# Fitting a minibinder to a cyanobacterial SCP domain

The surface covered by this binder centers on an exposed strand of an SCP domain-containing protein from Cyanophyceae. Around that strand lie hydrophobic side chains, histidines and several loops. The 94-residue starting minibinder pairs its second strand with the target's, continues across the surface in a loop, and rests its second helix alongside.

Target sequence: MDLDQPVYVERDGEWLRARILYGIISAGRPAFTVQYHGDRAIEENVPIFRIQNVDVTQTHNASSQAYDLSTQAGIDEMLAAHNYWRSQVGIAPLTWSDELADFAQDWAEELAAKQRMQHNPNNPDFGENLATGTNIFFSPEQVVNLWGNEVADYDYQTNRCAPGKMCGHYTQLVWEETTEVGCGMVRKDNGWEIWVCNYDPPGNYVGERPY

Starting binder: MRRRYSEEEEEELRREYREALRKIRELAEELRRKFPRASVKFLPNGGFILVDSDERPKPDDRDEAEEEERLLDRLMELLMDAARLFQELAEALR

This is the structural model for those sequences.
Amino acid sequence: MDLDQPVYVERDGEWLRARILYGIISAGRPAFTVQYHGDRAIEENVPIFRIQNVDVTQTHNASSQAYDLSTQAGIDEMLAAHNYWRSQVGIAPLTWSDELADFAQDWAEELAAKQRMQHNPNNPDFGENLATGTNIFFSPEQVVNLWGNEVADYDYQTNRCAPGKMCGHYTQLVWEETTEVGCGMVRKDNGWEIWVCNYDPPGNYVGERPY
Amino acid sequence: MRRRYSEEEEEELRREYREALRKIRELAEELRRKFPRASVKFLPNGGFILVDSDERPKPDDRDEAEEEERLLDRLMELLMDAARLFQELAEALR
């Protein structure tokens, strides 16, 4: 599953759905290589002013999916997203823990106050996944899929991650012995946000397969 | 199009942005070599995503953990600066 959000790129007077493949600095300005969804064409050196990360042809719906964990719907979405990944490998679903969620929320609030990314140094031996960003506006499902998409770099047969890649967020999602999850998040007015999930029992023991 | 910035102000913004990106590139490469548990991804609107996982067993070298923390703090600061500068440049160039 690809967690890159679609963008809209202006081409010949039209805004077309596309995705960013990568960006570079060219002549002191960011320049992007994009692939258009419709004709799959690739265009290099697209300047930022031709790119928008919202659908300029549509308006936002007030009944859109959850974008935080302040409601039961958001919590349900976060848990369901975890359990989607677990179902793909045939292991038991997690249950939500309010205690883990309170722990995660307290840490997210501390990180937001400092605007930092750091694993909790006072963690009493829980697993922990973190994600932060700005100008993105994650849903719970998008955060979990950001972690889950690491499966593309994970080789179960050898229990190895592709060189230069990370797989530890994914392996925690599908850690069979983990039974509970709880998450918290903060989104600031400047567009910065942090998501924290804690897991009990912890996963990711070196040399062990997640399932 | 109305301009919010003089030519001199625009050029200074460009210099600051290029310097921030240079520092980010150097720091991201250092982080990737030394502490592969974190990654950064740039967004098309000038924002970023940064993720980090917690592996077991945890490192017991306190100096190494403190160095990783300092690198992540520095990277976060530079990423926030770059995101701000990017938005200012986009506005100046509209």

Every structure and outcome here comes from computational prediction, with nothing measured at the bench. Each mutant is built on the baseline, the best design so far, and compared with it. Replacements are always in the binder, and residues numbered above 100 always belong to the target.

## Asp54Lys

What happens if the charge is reversed on loop residue Asp54, which lies against the target's His119 and Glu128? Predicted binding is essentially unchanged, and the baseline stays.

Lysine keeps the His119 contact and hydrogen bonds through its backbone to Glu128 and Asn204. No salt bridge appears, so an opposite charge nearby does not guarantee a gain.

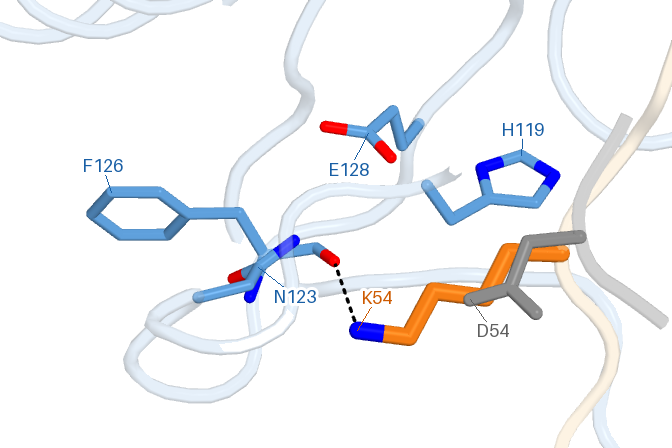
Asp54Lys near His119 and Glu128, with the old side chain gray, the new one orange and target residues blue. Throughout, dashed lines are the polar contacts of just the one model drawn; the text follows the consensus of the predictions, so the two can differ.

## Leu50Tyr + Glu69Tyr

Leu50, on the pairing strand, touches Met117 and Thr132, while Glu69, on the second helix, forms a salt bridge with Arg116 and a hydrogen bond with Gln118. Can both become tyrosine?

The pair is predicted to diminish binding, and the binder's placement becomes uncertain. A crowded ring at 50 or the missing salt bridge could be responsible.

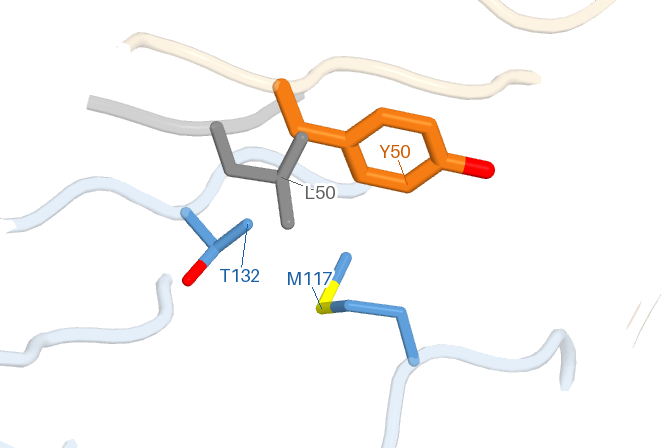
Leu50Tyr with the target's Met117 and Thr132.

## Phe48Tyr + Lys58Ile

Phe48 lies over Gly133 and Thr134 and pairs with the latter's backbone, while loop residue Lys58 only grazes Asn123. How do an added hydroxyl and a branched hydrocarbon fare?

This mutant scores far below the baseline, with no reliable docked arrangement. Phe48's closer involvement makes it the likelier source, perhaps because the hydroxyl lacks room or a partner.

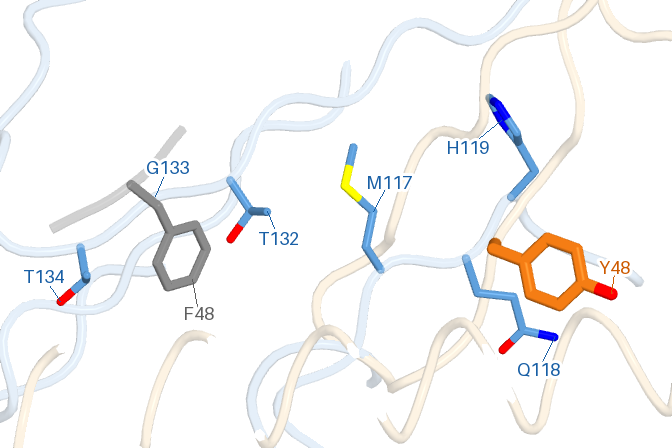
Phe48Tyr, overlaid on the earlier pose, near Gly133 and Thr134.

## Leu50Phe + Met76Leu

Does phenylalanine suit Leu50's spot by Met117 and Thr132, when combined with leucine at Met76, a helix residue that brushes Met117, Trp192 and their surroundings? Predicted binding is weaker, and the complex is poorly defined.

Both aromatic replacements at 50 accompany a loss, hinting that leucine's smaller, flexible shape fits better, though neither was made alone.

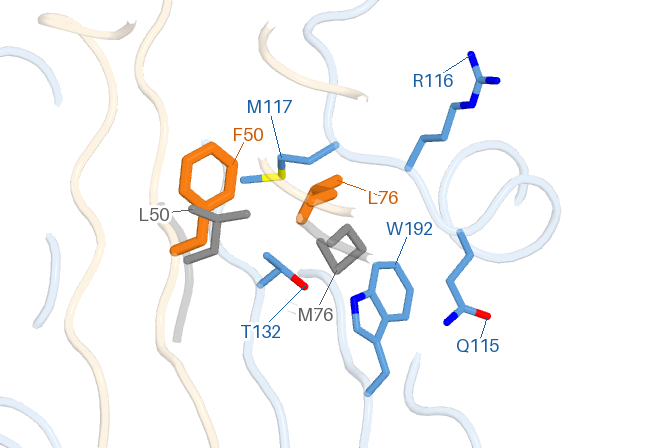
Leu50Phe + Met76Leu among Arg116, Met117, Thr132 and Trp192.

## Phe48Asp + Asp54Glu

What if the ring over Gly133 and Thr134 becomes an acid, and the acid beside His119 and Glu128 grows longer? Predicted binding is much weaker, with no dependable pose.

Since position 54 accepted lysine, suspicion falls mainly on Asp48, which removes a broad nonpolar surface and favors strands poorly.

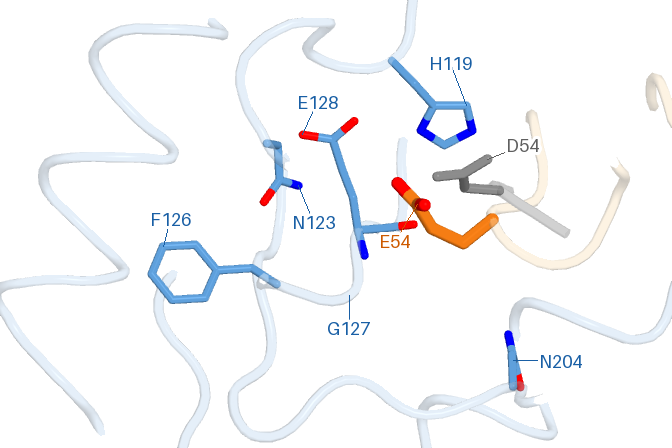
Asp54Glu beside His119 and Glu128.

## Arg25Gln + Phe48Arg

The binder's Arg25, on the first helix, has no consistent target contact. Can it become glutamine while arginine takes Phe48's place over Gly133 and Thr134?

The combination scores below the baseline and cannot be docked with confidence. Tyrosine, aspartate and arginine at 48 all add polarity, which suggests a preference for a nonpolar ring, although each came with another replacement.

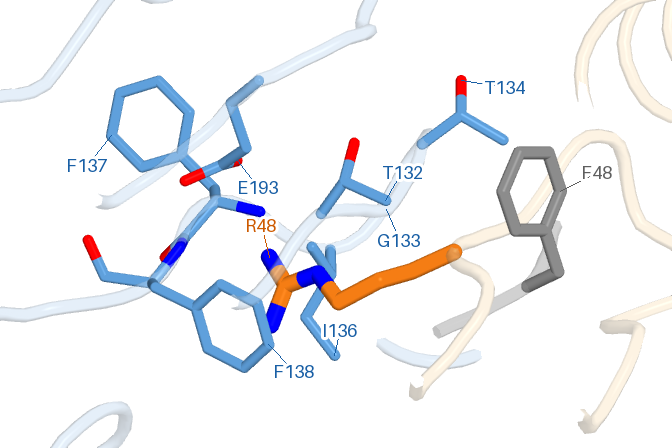
Phe48Arg, overlaid on the earlier pose, near Thr134, Ile136 and Phe138.

## Ser53Arg

Ser53, at the end of the pairing strand, sits against Gly168 and His169, and its backbone hydrogen bonds to His119 and His169. Is there room for arginine?

This single replacement is predicted to diminish binding. No trustworthy pose remains to inspect, but a long, charged side chain plausibly overfills the space.

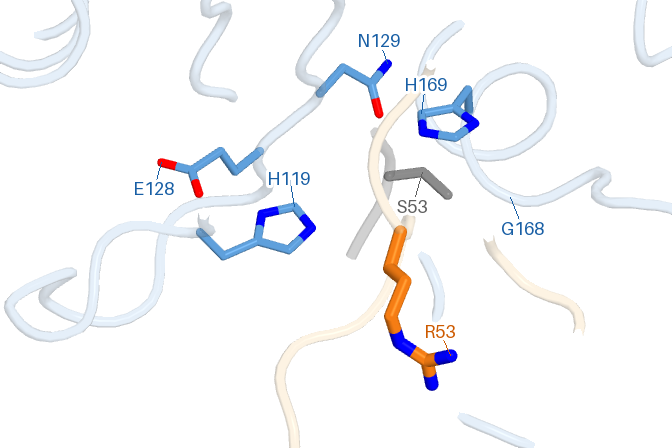
Ser53Arg among His119, Asn129, Gly168 and His169.

## Leu21Tyr + Glu69Tyr

How does tyrosine fare in place of Glu69, the partner of Arg116 and Gln118, when paired with tyrosine at the binder's Leu21, a first-helix residue without lasting target contacts? The mutant scores level with the baseline and is not kept.

The binder shifts, and Tyr69 rests on Gln118 while Tyr21 finds no steady partner. The salt bridge seems dispensable, which points toward Leu50Tyr as the earlier pair's problem.

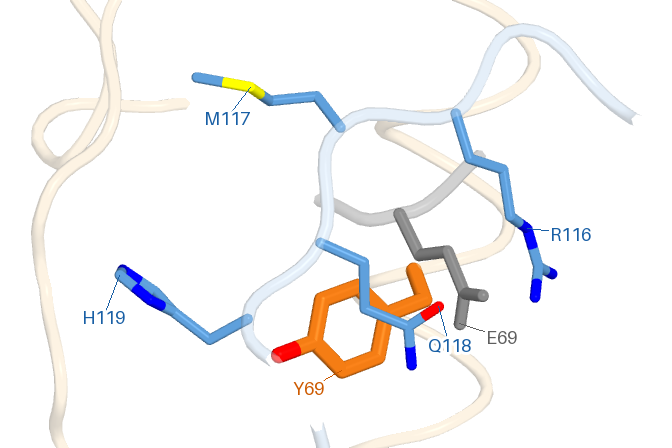
Glu69Tyr beside Arg116 and Gln118.

## Arg14Glu + Arg37Asn

On the binder, Arg14 in the first helix has no regular target partner, and Arg37 in a loop skims Met166 and His169. What does replacing both do?

Predicted binding is stronger, and this mutant becomes the baseline. Glu14 has no stable contact either, and Asn37 merely grazes Met166, so the contacts explain neither the gain nor which replacement supplies it.

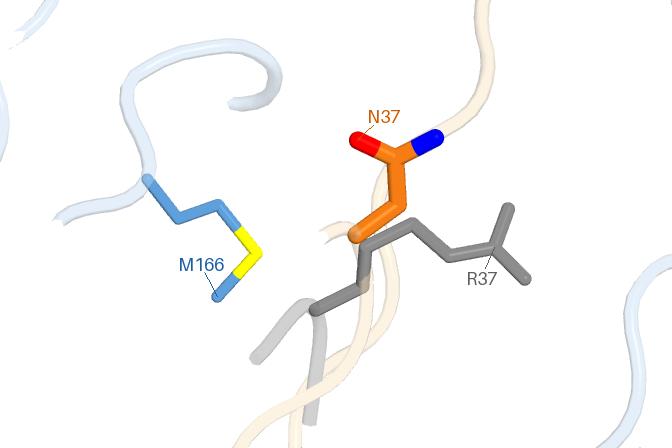
Arg37Asn near the target's Met166.

## Asp52Tyr

Strand residue Asp52 hydrogen bonds to His119, touches Leu130 and reaches His169 through its backbone. Would a large aromatic serve here?

Tyrosine is predicted to diminish binding. It adds contact with Met117 and Gln118 but loses the His119 hydrogen bond, and the binder's next few residues lose contacts with Gly168, Asn204 and Val206. A compact polar partner for the histidine appears more valuable than extra surface.

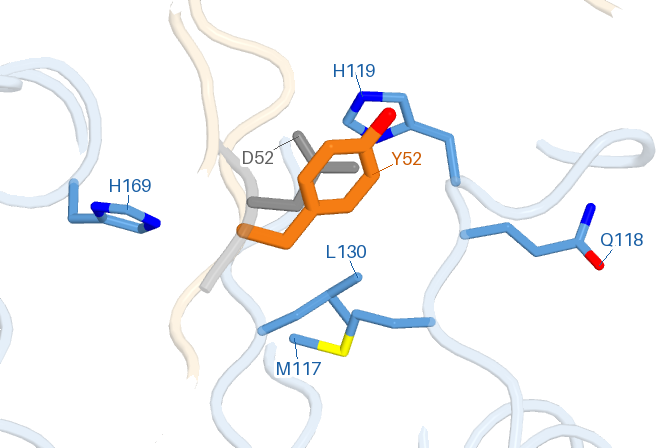
Asp52Tyr with Met117, Gln118, His119 and Leu130.

## Ile49Thr + Glu55Arg

The binder's Ile49 nestles among Ile136, Phe138 and Leu146, while Glu55 in the loop touches Val206. What follows from threonine at the first and arginine at the second?

The pair scores far below the baseline, leaving the binder's position unresolved. A smaller, polar side chain probably suits that hydrophobic cluster badly, though Arg55 may share the blame.

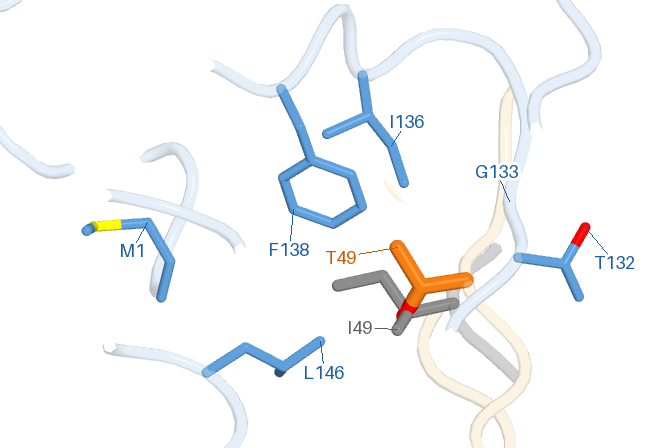
Ile49Thr, overlaid on the earlier pose, with Ile136, Phe138 and Leu146.

## Glu55Met

What about changing only Glu55, the acid against Val206, to methionine? The replacement is predicted to boost binding and joins the baseline.

Met55 lies against Asn204. An uncharged, flexible chain may settle onto this target loop more easily because it has no charge to strip of water.

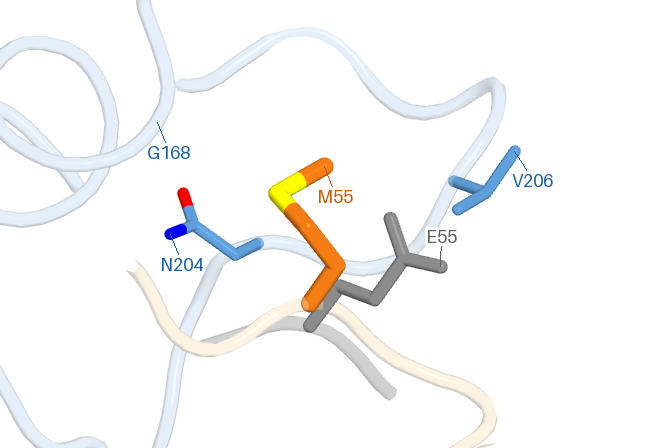
Glu55Met near Asn204 and Val206.

## Asp54Leu + Arg56Phe

Asp54 touches His119 and Glu128. Arg56 forms a salt bridge with Asp125, hydrogen bonds to Phe126's backbone and lies against Pro202 and Tyr205. Can hydrophobic residues stand in for both?

The mutant scores above the baseline and takes its place. Phe56 gives up those polar side-chain interactions but fits among Asp125, Phe126, Pro202 and Tyr205, keeping the backbone bonds to Asn204 and Val206. Leu54 adds backbone bonds to His119 and Glu128, and the binder's Ser53 gains hydrogen bonds to Asn129 and Gly168.

A ring among other rings is an appealing explanation, especially as Lys54 brought similar hydrogen bonds without a gain. Still, neither replacement is tested separately.

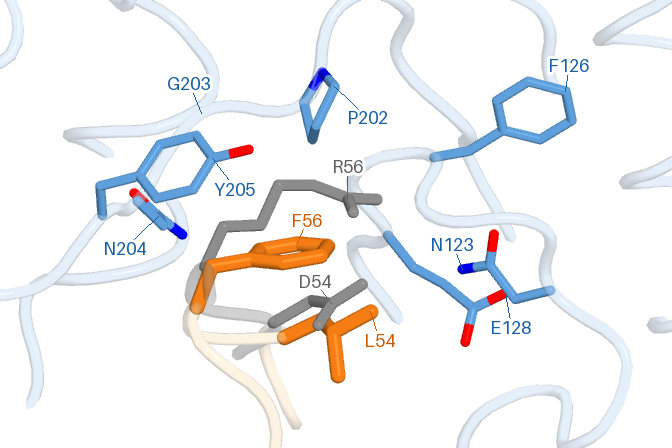
Asp54Leu + Arg56Phe with Phe126, Glu128, Pro202 and Tyr205.

## Val51Thr

Val51, in the middle of the pairing strand, touches Ala131, Leu146 and His169. Does swapping a methyl for a hydroxyl matter?

Predicted binding hardly moves, so valine stays. Threonine holds on to Ala131 and Leu146, though not His169, and its similar branched shape probably preserves the fit.

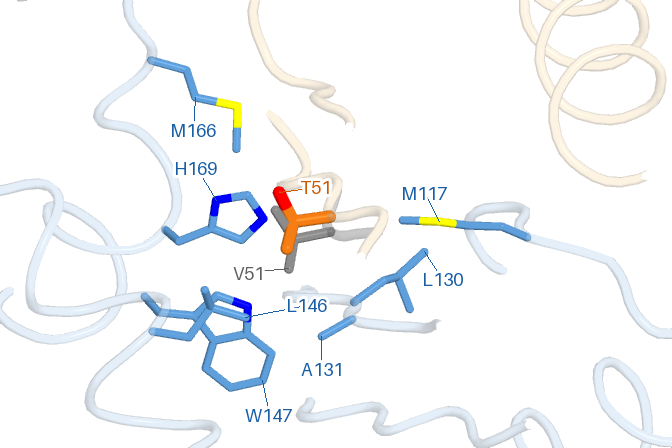
Val51Thr among Ala131, Leu146 and His169.

## Phe56Trp + Lys58His

Phe56 sits among Asp125, Phe126, Pro202 and Tyr205, and Lys58 now forms a salt bridge with Asp125 and a hydrogen bond to Asn123's backbone. How do tryptophan and histidine compare?

Together they give weaker predicted binding. Trp56 loses touch with Phe126 and Pro202, and His58 keeps no steady contact. The larger ring may seat poorly, the lost salt bridge may matter, or both.

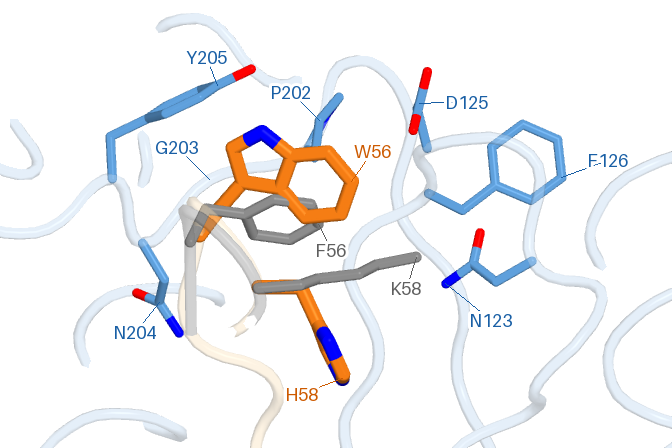
Phe56Trp + Lys58His with Asp125, Phe126, Pro202 and Tyr205.

## Ser6Thr

Does an extra methyl matter at the binder's Ser6, an N-terminal loop residue with no persistent target contact? The mutant scores about even with the baseline and is set aside. Threonine also stays clear of the target, consistent with a position outside the interface.

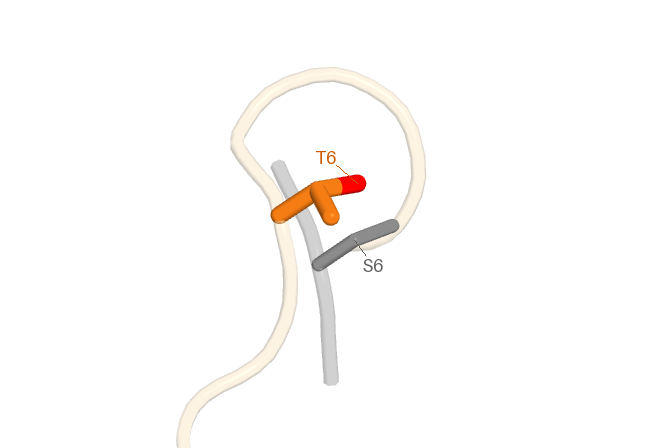
Ser6Thr, with the old binder overlaid on the new pose and no target residue close enough to draw.

## Glu10Ile + Val51Thr

Glu10, on the binder's first helix, forms a salt bridge with the target's Arg29. What if it becomes isoleucine while threonine again replaces Val51 beside Ala131, Leu146 and His169?

Predicted binding is about the same, and the baseline holds. Thr51 keeps all of valine's partners this time, while Ile10 loses contact with the target, suggesting that this peripheral salt bridge contributes little.

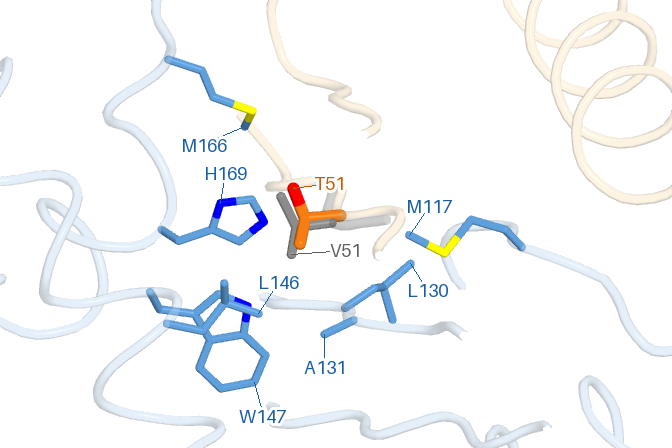
Val51Thr with Ala131, Leu146 and His169.

## Val51Thr + Ser53Pro

Ser53 now hydrogen bonds to Asn129, Gly168, His169 and Asn204. Can proline replace it, alongside threonine at Val51's site by Ala131 and Leu146?

The pair is predicted to diminish binding sharply. Pro53 touches Met166, Gly168 and His169 and gains a backbone bond to His119, but serine's hydrogen bonds disappear, as does Leu54's bond to Asn204. Because Val51Thr alone made little difference, proline is the likely cause: it has neither a hydroxyl nor a backbone NH to donate.

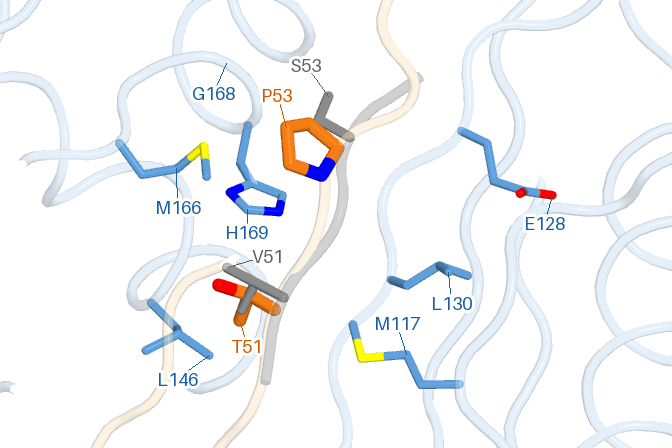
Val51Thr + Ser53Pro with Leu146, Met166, Gly168 and His169.

## The resulting design

The best design carries Arg14Glu + Arg37Asn + Asp54Leu + Glu55Met + Arg56Phe. It scores far above the starting binder, and its interface is modelled with confidence.

Final binder: MRRRYSEEEEEELEREYREALRKIRELAEELRRKFPNASVKFLPNGGFILVDSLMFPKPDDRDEAEEEERLLDRLMELLMDAARLFQELAEALR

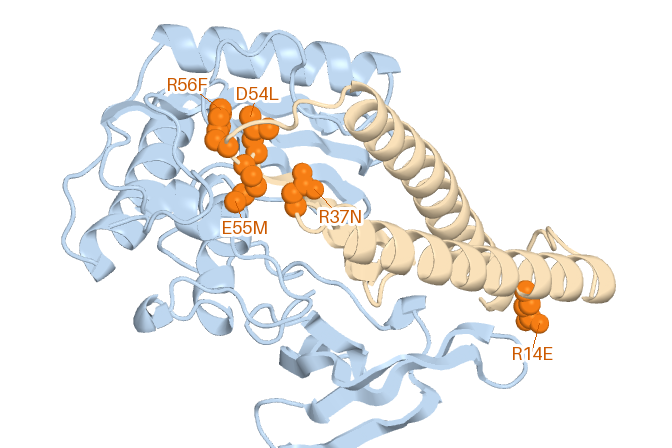
The final complex, with the target pale blue, the binder pale orange and the side chains that differ from the start as orange spheres.

## What this target wants

The predictions favor a binder anchored by the strand from 48 to 53, paired with the target's backbone at Leu130, Thr132 and Thr134. The strand begins hydrophobic, with phenylalanine at 48, isoleucine at 49 against Ile136, Phe138 and Leu146, and leucine at 50 against Met117. Position 51 takes either valine or threonine. The strand ends small and polar, with Asp52 bonding to His119 and Ser53 tucked beside Gly168 and His169.

In the following loop, the predictions favor methionine at 55 and the combination of Leu54 with Phe56, whose ring meets Phe126, Pro202 and Tyr205. Lys58 is worth keeping as a partner for Asp125. Glu14 with Asn37 is also favored, for reasons the contacts leave unclear, while the salt bridges seen at binder positions 10 and 69 look optional.

The clearest things to avoid are tyrosine at 52 and arginine or proline at 53. Evidence from paired replacements also argues against polar residues at 48 and 49, aromatics at 50, and tryptophan at 56 together with histidine at 58.